A binder for this site on the valyl-tRNA synthetase modifier of Straboviridae had to cope with a largely helical surface on which greasy side chains lie among charged ones, many of them acidic. Covering the hydrocarbon means displacing water from nearby carboxylates, which is costly unless they find new partners. The binder was a 123-residue nanobody.

Target sequence: MKYLIALLFVPMISIGTPMEDAINAAKYFCKEDKECIDILAIELDSSYYEGTKDSKNKNKYAALKKKETSLEDLCEKAPDSGICETYKLALMERYIAGITR

Starting nanobody: QVQLVESGGGLVQAGGSLRLSCAASGRTSSINAMAWFRQAPGKEREFVAAVSEGGDARYADSVKGRFTISRDNAKNTVFLQMNSLKPEDTAVYYCAASDYSKSGSITDLFLYWGQGTQVTVSS

The two are predicted to dock like this:
Amino acid sequence: MKYLIALLFVPMISIGTPMEDAINAAKYFCKEDKECIDILAIELDSSYYEGTKDSKNKNKYAALKKKETSLEDLCEKAPDSGICETYKLALMERYIAGITR
Amino acid sequence: QVQLVESGGGLVQAGGSLRLSCAASGRTSSINAMAWFRQAPGKEREFVAAVSEGGDARYADSVKGRFTISRDNAKNTVFLQMNSLKPEDTAVYYCAASDYSKSGSITDLFLYWGQGTQVTVSS
Repeated sequence: MKYLIALLFVPMISIGTPMEDAINAAKYFCKEDKECIDILAIELDSSYYEGTKDSKNKNKYAALKKKETSLEDLCEKAPDSGICETYKLALMERYIAGITR
Repeated sequence: QVQLVESGGGLVQAGGSLRLSCAASGRTSSINAMAWFRQAPGKEREFVAAVSEGGDARYADSVKGRFTISRDNAKNTVFLQMNSLKPEDTAVYYCAASDYSKSGSITDLFLYWGQGTQVTVSS
């Protein structure tokens, strides 16, 4: 009986779902704008999903480099390059979370 | 370049159901999110639902519990199952898609739009 209590606390405390993580990241950019949050969370979650598809690759470094290159021009025409570069990092972080799962 | 074509709109009585489809063609390998928007006469276009490449979905509060978005990545098609329809759901429904390699603005993520399909819910 004592082991069951310890097991219940460990896994539930430390892990959010991929969609919960995407929503939390979207809130940084969207603040309280629910439509913005919903749309950005879907974009960020898609980056996570791409990472999970690539998690079977033997050369994860090459996959990471390919993803980074695919985003290279993302911020070229952005009206605020600082915010856009931060969003690009969020996309990369979600991809890394997926590929390392 | 991606082209989106909606189908499945029409006239339905309140309480009824309708299923919209949107097929993507062209350079579909870079499509990221897919979504439905709607615009009623005299109103701004509003978000309805979006689905990630992995199949996870988000919904506007006004449709949550009644509408279900899904996608078939093999066919590059997104669906909107609309149940318990209300007269206030009457609108032109637009399919939209984002491109993960071409999005340059947080405020303008959807690059590709369909022509829209009319949904009319009679009371």

Every structure and outcome here was computed, and none was measured. Numbering runs sequentially along each chain, without an antibody numbering scheme. Each round mutated the best nanobody so far, called the parent, and was compared with it.

At the start, the nanobody's CDR2 lay along target I42, D45 and S46, its framework F37 and F47 met target I39, and CDR3 I106 reached target F29, L40 and Y87.

## Round 1: N32R and S98K

Together, N32R in CDR1 and S98K in CDR3 were predicted to be tolerated, with no real gain. Binder N32 and S98 had both hydrogen-bonded to target E43. R32 instead formed a salt bridge with target E50 and bonded to S46 through the backbone, while K98 paired with E43. R32 also approached the target's positive K67, which may have offset the new attractions. The starting design remained the parent.

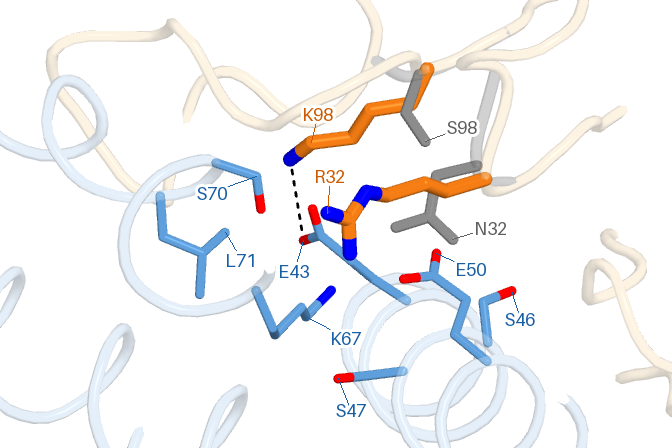
N32R and S98K near target E43, S46, E50 and K67, with old side chains gray, new ones orange and target residues blue. These views use one predicted model apiece and draw its polar contacts as dashes; the text follows the consensus of the predictions, so the two can differ.

## Round 2: G54N and D56N

The CDR2 mutations G54N and D56N were expected to leave affinity about the same. N54 rested on target Y49, which glycine had only grazed. N56 kept the contact with target M19 and replaced a like-charge encounter with D45 by a hydrogen bond. That looked favorable, but binder A33 lost its packing on target I42, and the pair was not kept.

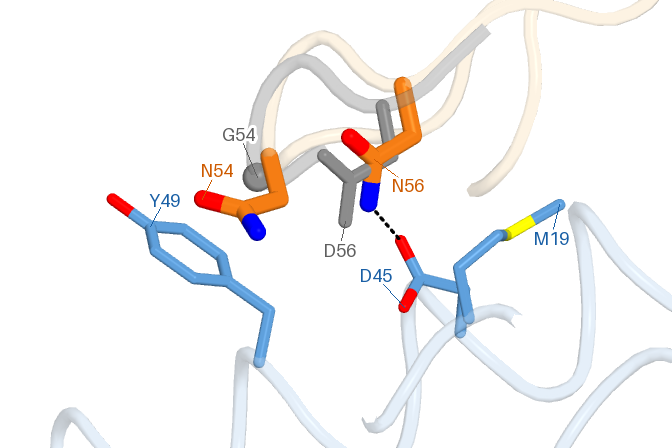
D56N and G54N with target M19, D45 and Y49.

## Round 3: D56N and F110W

Combining D56N with F110W in CDR3 was expected to enhance affinity. N56 again donated a hydrogen bond to target D45, as an amide can and a charged aspartate cannot. W110 put a larger ring on target I39, where phenylalanine had sat. Elsewhere in CDR3, Y100 gained packing on target E43, and G104 made a backbone hydrogen bond with target A78. Neither mutation was tested alone, and both passed into the new parent.

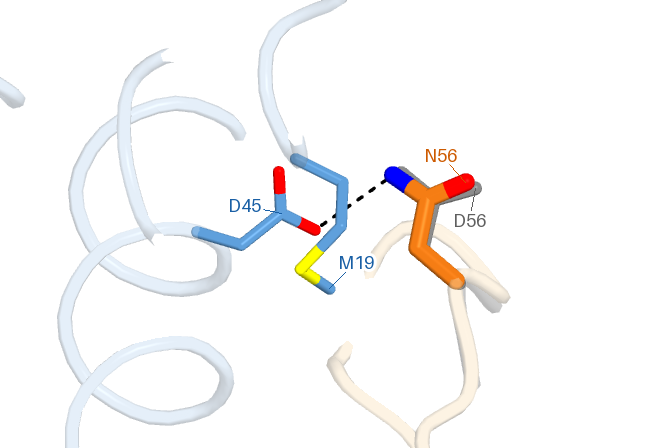
D56N beside target M19 and D45.

## Round 4: E53W and N56D

E53W and N56D, both in CDR2, were predicted to be very damaging. Binder E53 had lain across target S46, Y49 and E50, with a backbone hydrogen bond to S46 and a salt bridge to K53. Tryptophan retained only a contact with that lysine. D56 found a hydrogen bond to target Y49 but again faced D45 with a like charge, and binder Y100 left target L71 and L91. Lost coverage and renewed repulsion could both have contributed, and the parent stood.

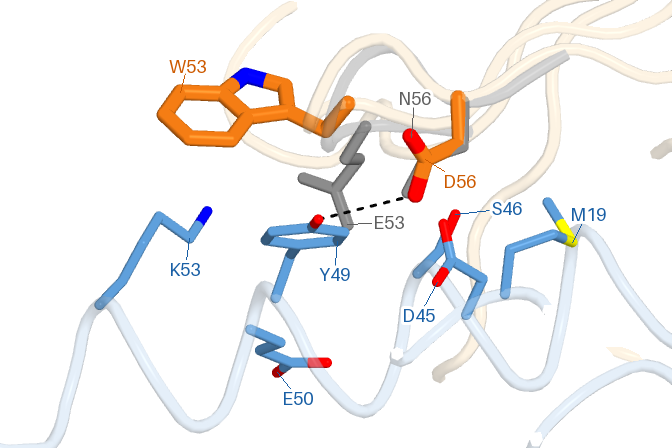
E53W and N56D with target M19, D45, S46, Y49, E50 and K53.

## Round 5: G54P and W110F

G54P in CDR2 with W110F in CDR3 was expected to hurt. Proline gained contact with target Y49, and phenylalanine still covered I39, but binder S52 slipped off target S46 and binder Y100 off target L71. A stiffer loop or a smaller ring might have shifted the fit. Both mutations were dropped.

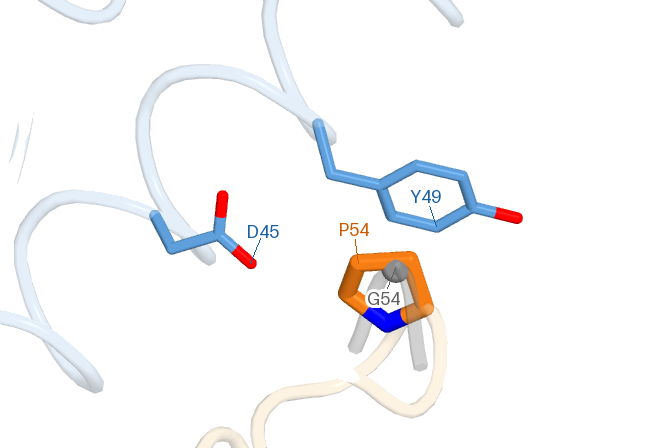
G54P near target D45 and Y49.

## Round 6: G54F and S103V

A large loss of affinity was predicted for G54F in CDR2 with S103V in CDR3. Binder G54 had only brushed target Y49, and S103 had been just as peripheral at target D73 and L74. The variant could not be placed reliably on the target and was discarded. Those faint contacts did not explain the result, though bulkier residues may have disturbed the loops.

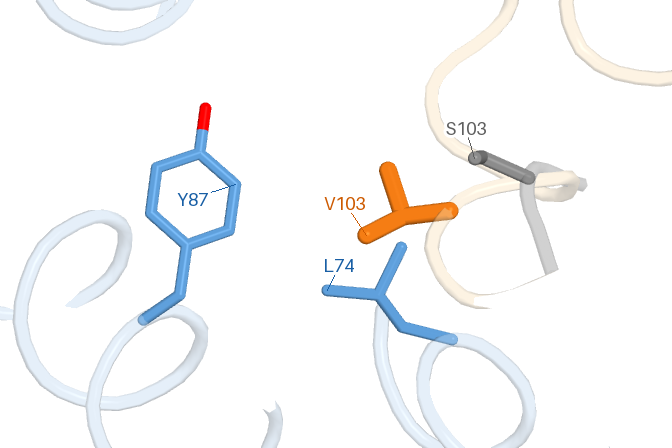
S103V near target L74 and Y87, with the variant laid onto the parent's pose.

## Round 7: R58Y and Y100I

R58Y in CDR2 and Y100I in CDR3 were expected to reduce affinity sharply. Binder R58 had stretched over target M19, I23 and I42 and formed a salt bridge with D38, while Y100 had covered target E43, L71 and L91. No dependable binding pose emerged, plausibly because both well-connected side chains were replaced at once. The parent was unchanged.

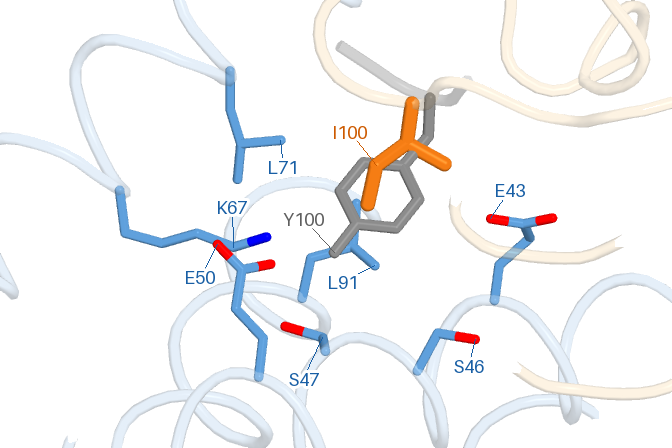
Y100I with target E43, K67, L71, L91 and their neighbors.

## Round 8: Y59N and S98Y

The pairing of Y59N in CDR2 and S98Y in CDR3 was predicted to be very harmful. The backbone hydrogen bond from binder position 59 to target K34 disappeared, and binder D61 no longer packed against that lysine. Y98 leaned on target E43 without serine's hydrogen bond, and binder N32 lost its own bond to E43. Packing seemed a poor exchange for polar partners, and neither mutation was retained.

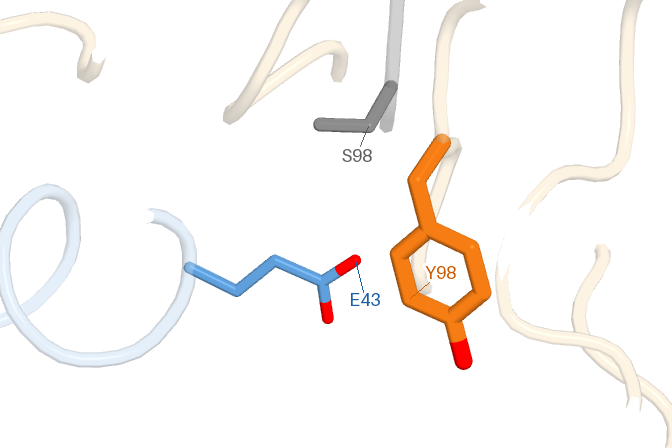
S98Y beside target E43.

## Round 9: Y59K and S98H

At the same positions, Y59K and S98H were expected to reduce affinity. K59 hardly reached target K34, and binder D61 lost its salt bridge there. H98 touched target E43, but the hydrogen bonds from binder positions 98 and 32 were again missing. With this pair also rejected, the larger rings at 98 looked suspect, though neither was separated from a change at 59.

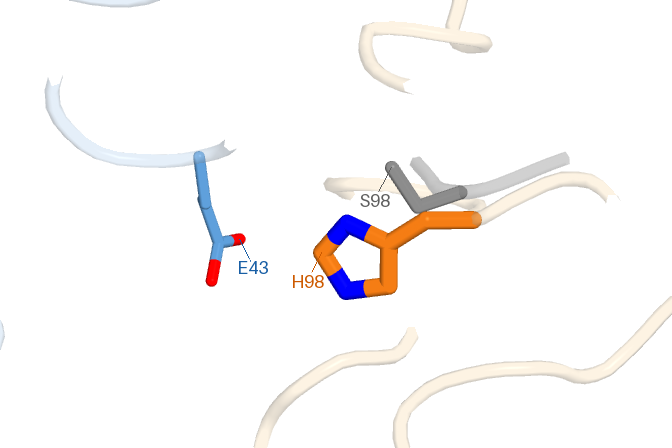
S98H beside target E43.

## Round 10: A33V and E53R

A33V in CDR1 with E53R in CDR2 was predicted to be harmful. Valine pressed on target I42 and E43, which alanine had scarcely touched, while binder N32 lost its hydrogen bond to E43. R53 kept the contacts with target S46 and Y49 and removed the repulsion from E50. However, it made no salt bridge with E50 and gave up the one with target K53. The pair was set aside.

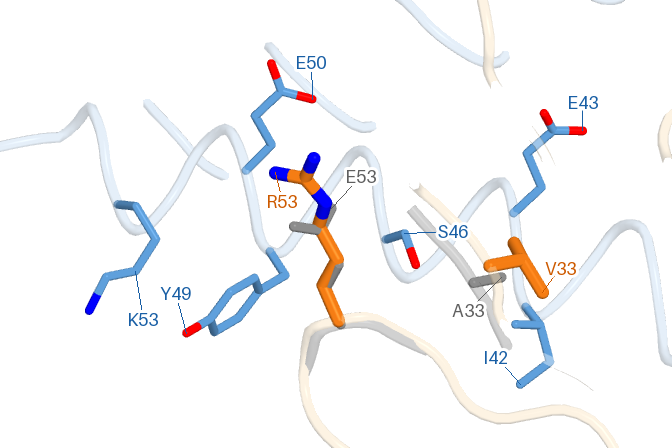
E53R and A33V with target I42, E43, S46, Y49, E50 and K53.

## Round 11: A50Y and Y100Q

A50Y in CDR2 and Y100Q in CDR3 were expected to hurt badly. Binder A50 had sat directly against target I42, perhaps leaving no room for a ring. Glutamine would also offer target L71 and L91 less hydrophobic surface than Y100 had. With no convincing complex to inspect, both explanations remained inferences, and the parent was kept.

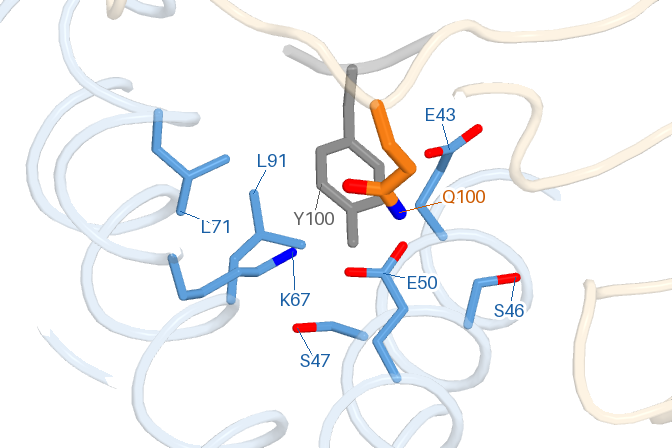
Y100Q near target E43, K67, L71 and L91, with the variant laid onto the parent's pose.

## Round 12: A33L and S52Y

The prediction for A33L in CDR1 with S52Y in CDR2 was a steep reduction in affinity. Binder S52 had nestled among target I42, D45 and S46, hydrogen-bonding to D45, and A33 lay just off the same helix. The variant had no trustworthy pose and went no further. Crowding against the helix was a likely cause.

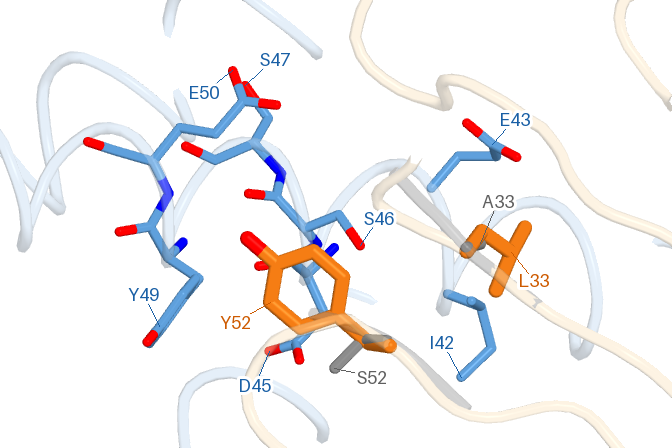
S52Y and A33L near target I42, E43, D45 and S46, with the variant laid onto the parent's pose.

## Round 13: A33V and N56D

Together, A33V and N56D were predicted to be severely damaging. V33 again met target I42 and E43, and binder N32 again lost its bond to E43. D56 exchanged the hydrogen bond to target D45 for repulsion, and binder Y59 let go of target K34. This rejected pair fared worse than A33V with E53R, consistent with a cost for the acid at 56.

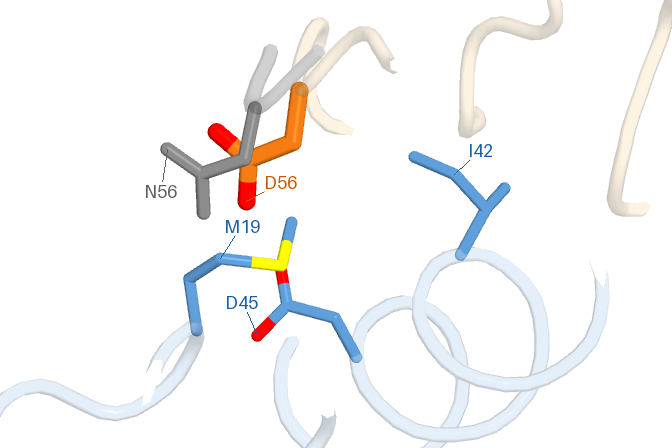
N56D with target M19, I42 and D45.

## Round 14: N32K and S103G

N32K in CDR1 with S103G in CDR3 was predicted to be advantageous. K32 gave up the hydrogen bond to target E43, kept the backbone bond to S46 and formed a salt bridge with E50. Unlike R32 in round 1, it showed no close approach to target K67, although the accompanying mutations also differed. G103 made little contact, but nearby binder S101 began hydrogen-bonding to E43, perhaps compensating for N32. Despite some lost CDR2 contacts, this became the parent.

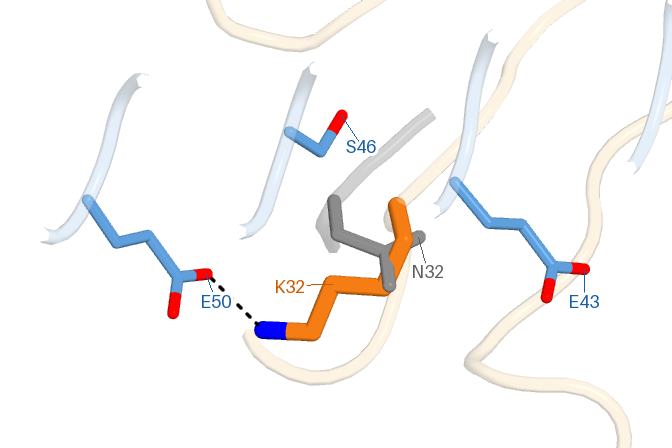
N32K with target E43, S46 and E50.

## Round 15: K102R and G103S

The CDR3 mutations K102R and G103S were expected to help. Binder K102 had only skimmed target L74, whereas R102 packed against it and formed a salt bridge with E43. Arginine's reach and broad charged tip probably suited an acid beside a hydrophobic patch. The restored S103 stayed peripheral, so glycine was not needed there. Binder A50 and Y59 also regained target I42 and K34, respectively, and both mutations were carried forward.

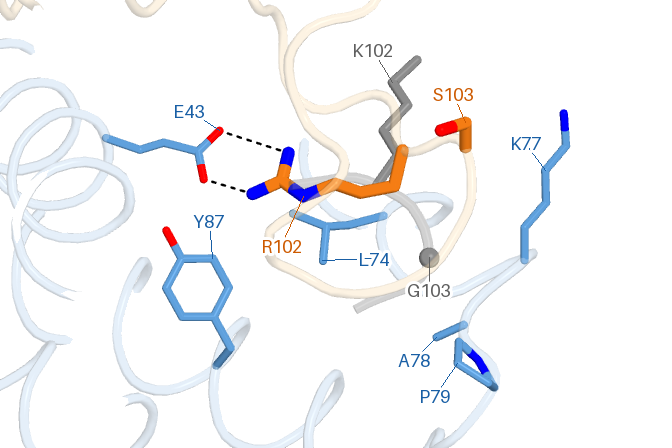
K102R and G103S with target E43, L74, K77, A78, P79 and Y87.

## Round 16: R58M and I106V

R58M in CDR2 with I106V in CDR3 was expected to reduce affinity greatly. Methionine preserved the packing on target M19, I23, D38 and I42 but could not form the salt bridge with D38. Binder I106 had contacted target F29, L40, C84 and Y87, whereas the shorter valine held no stable contact. Binder T107 also left target C36. Either the lost charge or the unfilled patch could have been responsible, and the parent stayed.

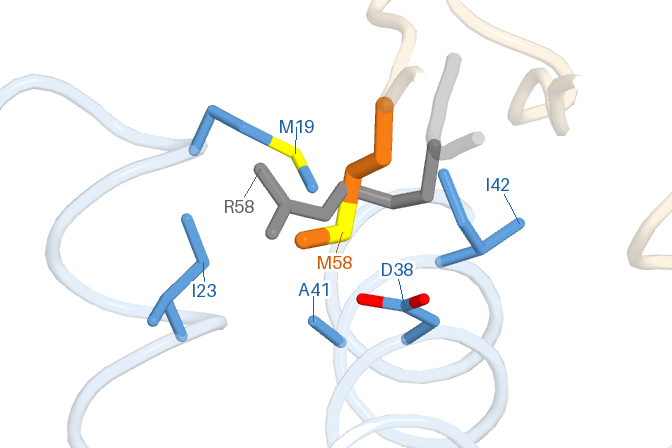
R58M with target M19, I23, D38, A41 and I42.

## Round 17: S52G and A57P

In CDR2, S52G and A57P were predicted to be harmless but no improvement. Glycine surrendered the hydrogen bond to target D45 and most of serine's packing, while position 57 remained marginal. Binder K32 lost its salt bridge with target E50, but binder F47 and Y100 gained hydrogen bonds to target E35 and S46, respectively. These shifts may have balanced, and the parent was retained.

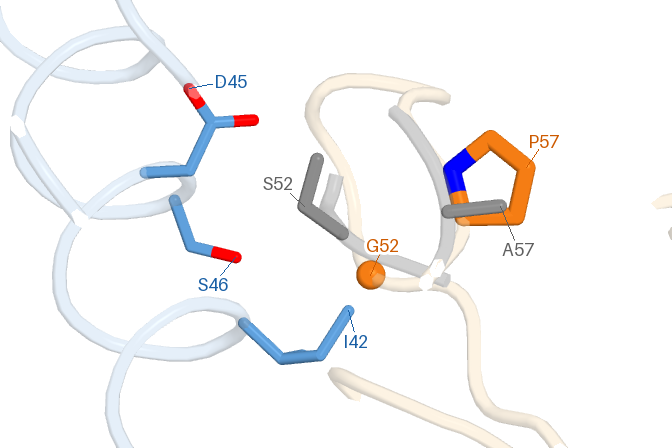
S52G and A57P with target I42, D45 and S46.

## What the predictions favored

The best design came from round 15 and carried N32K, D56N, K102R and F110W. It was predicted to bind far better than the start, with a confidently modelled interface.

Final nanobody: QVQLVESGGGLVQAGGSLRLSCAASGRTSSIKAMAWFRQAPGKEREFVAAVSEGGNARYADSVKGRFTISRDNAKNTVFLQMNSLKPEDTAVYYCAASDYSRSGSITDLWLYWGQGTQVTVSS

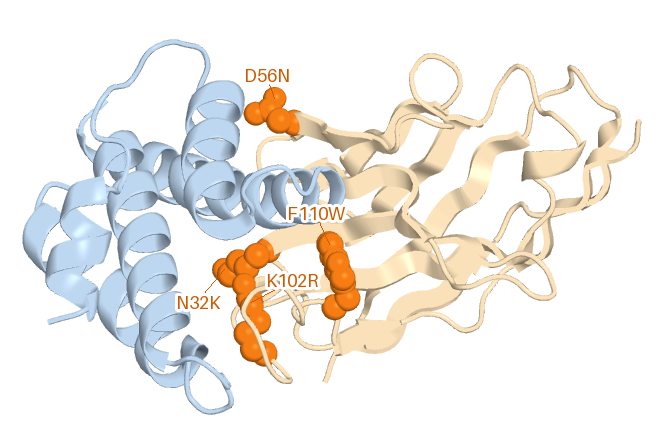
The whole final complex, with the target pale blue, the binder pale orange and side chains that differ from the start as orange spheres.

The predictions favored a binder that matched the target's charges individually: K32 for target E50, R102 for E43, R58 for D38 and D61 for K34, with neutral N56 donating a hydrogen bond to D45. Hydrophobic coverage came from binder F47, L109 and W110 on target I39, Y100 on target L71 and L91, and I106 on target F29, L40, C84 and Y87. Binder E53 and Y59 added backbone bonds to target S46 and K34.

Small residues were favored at binder positions 33, 50 and 52, close to target I42. The changes to avoid were extra bulk there, a ring or proline at 54, a ring at 98, an acid at 56, and replacement of E53, R58, Y59, Y100 or I106. Because every round changed a pair of residues, these preferences were inferred from combinations and remained uncertain for any single position.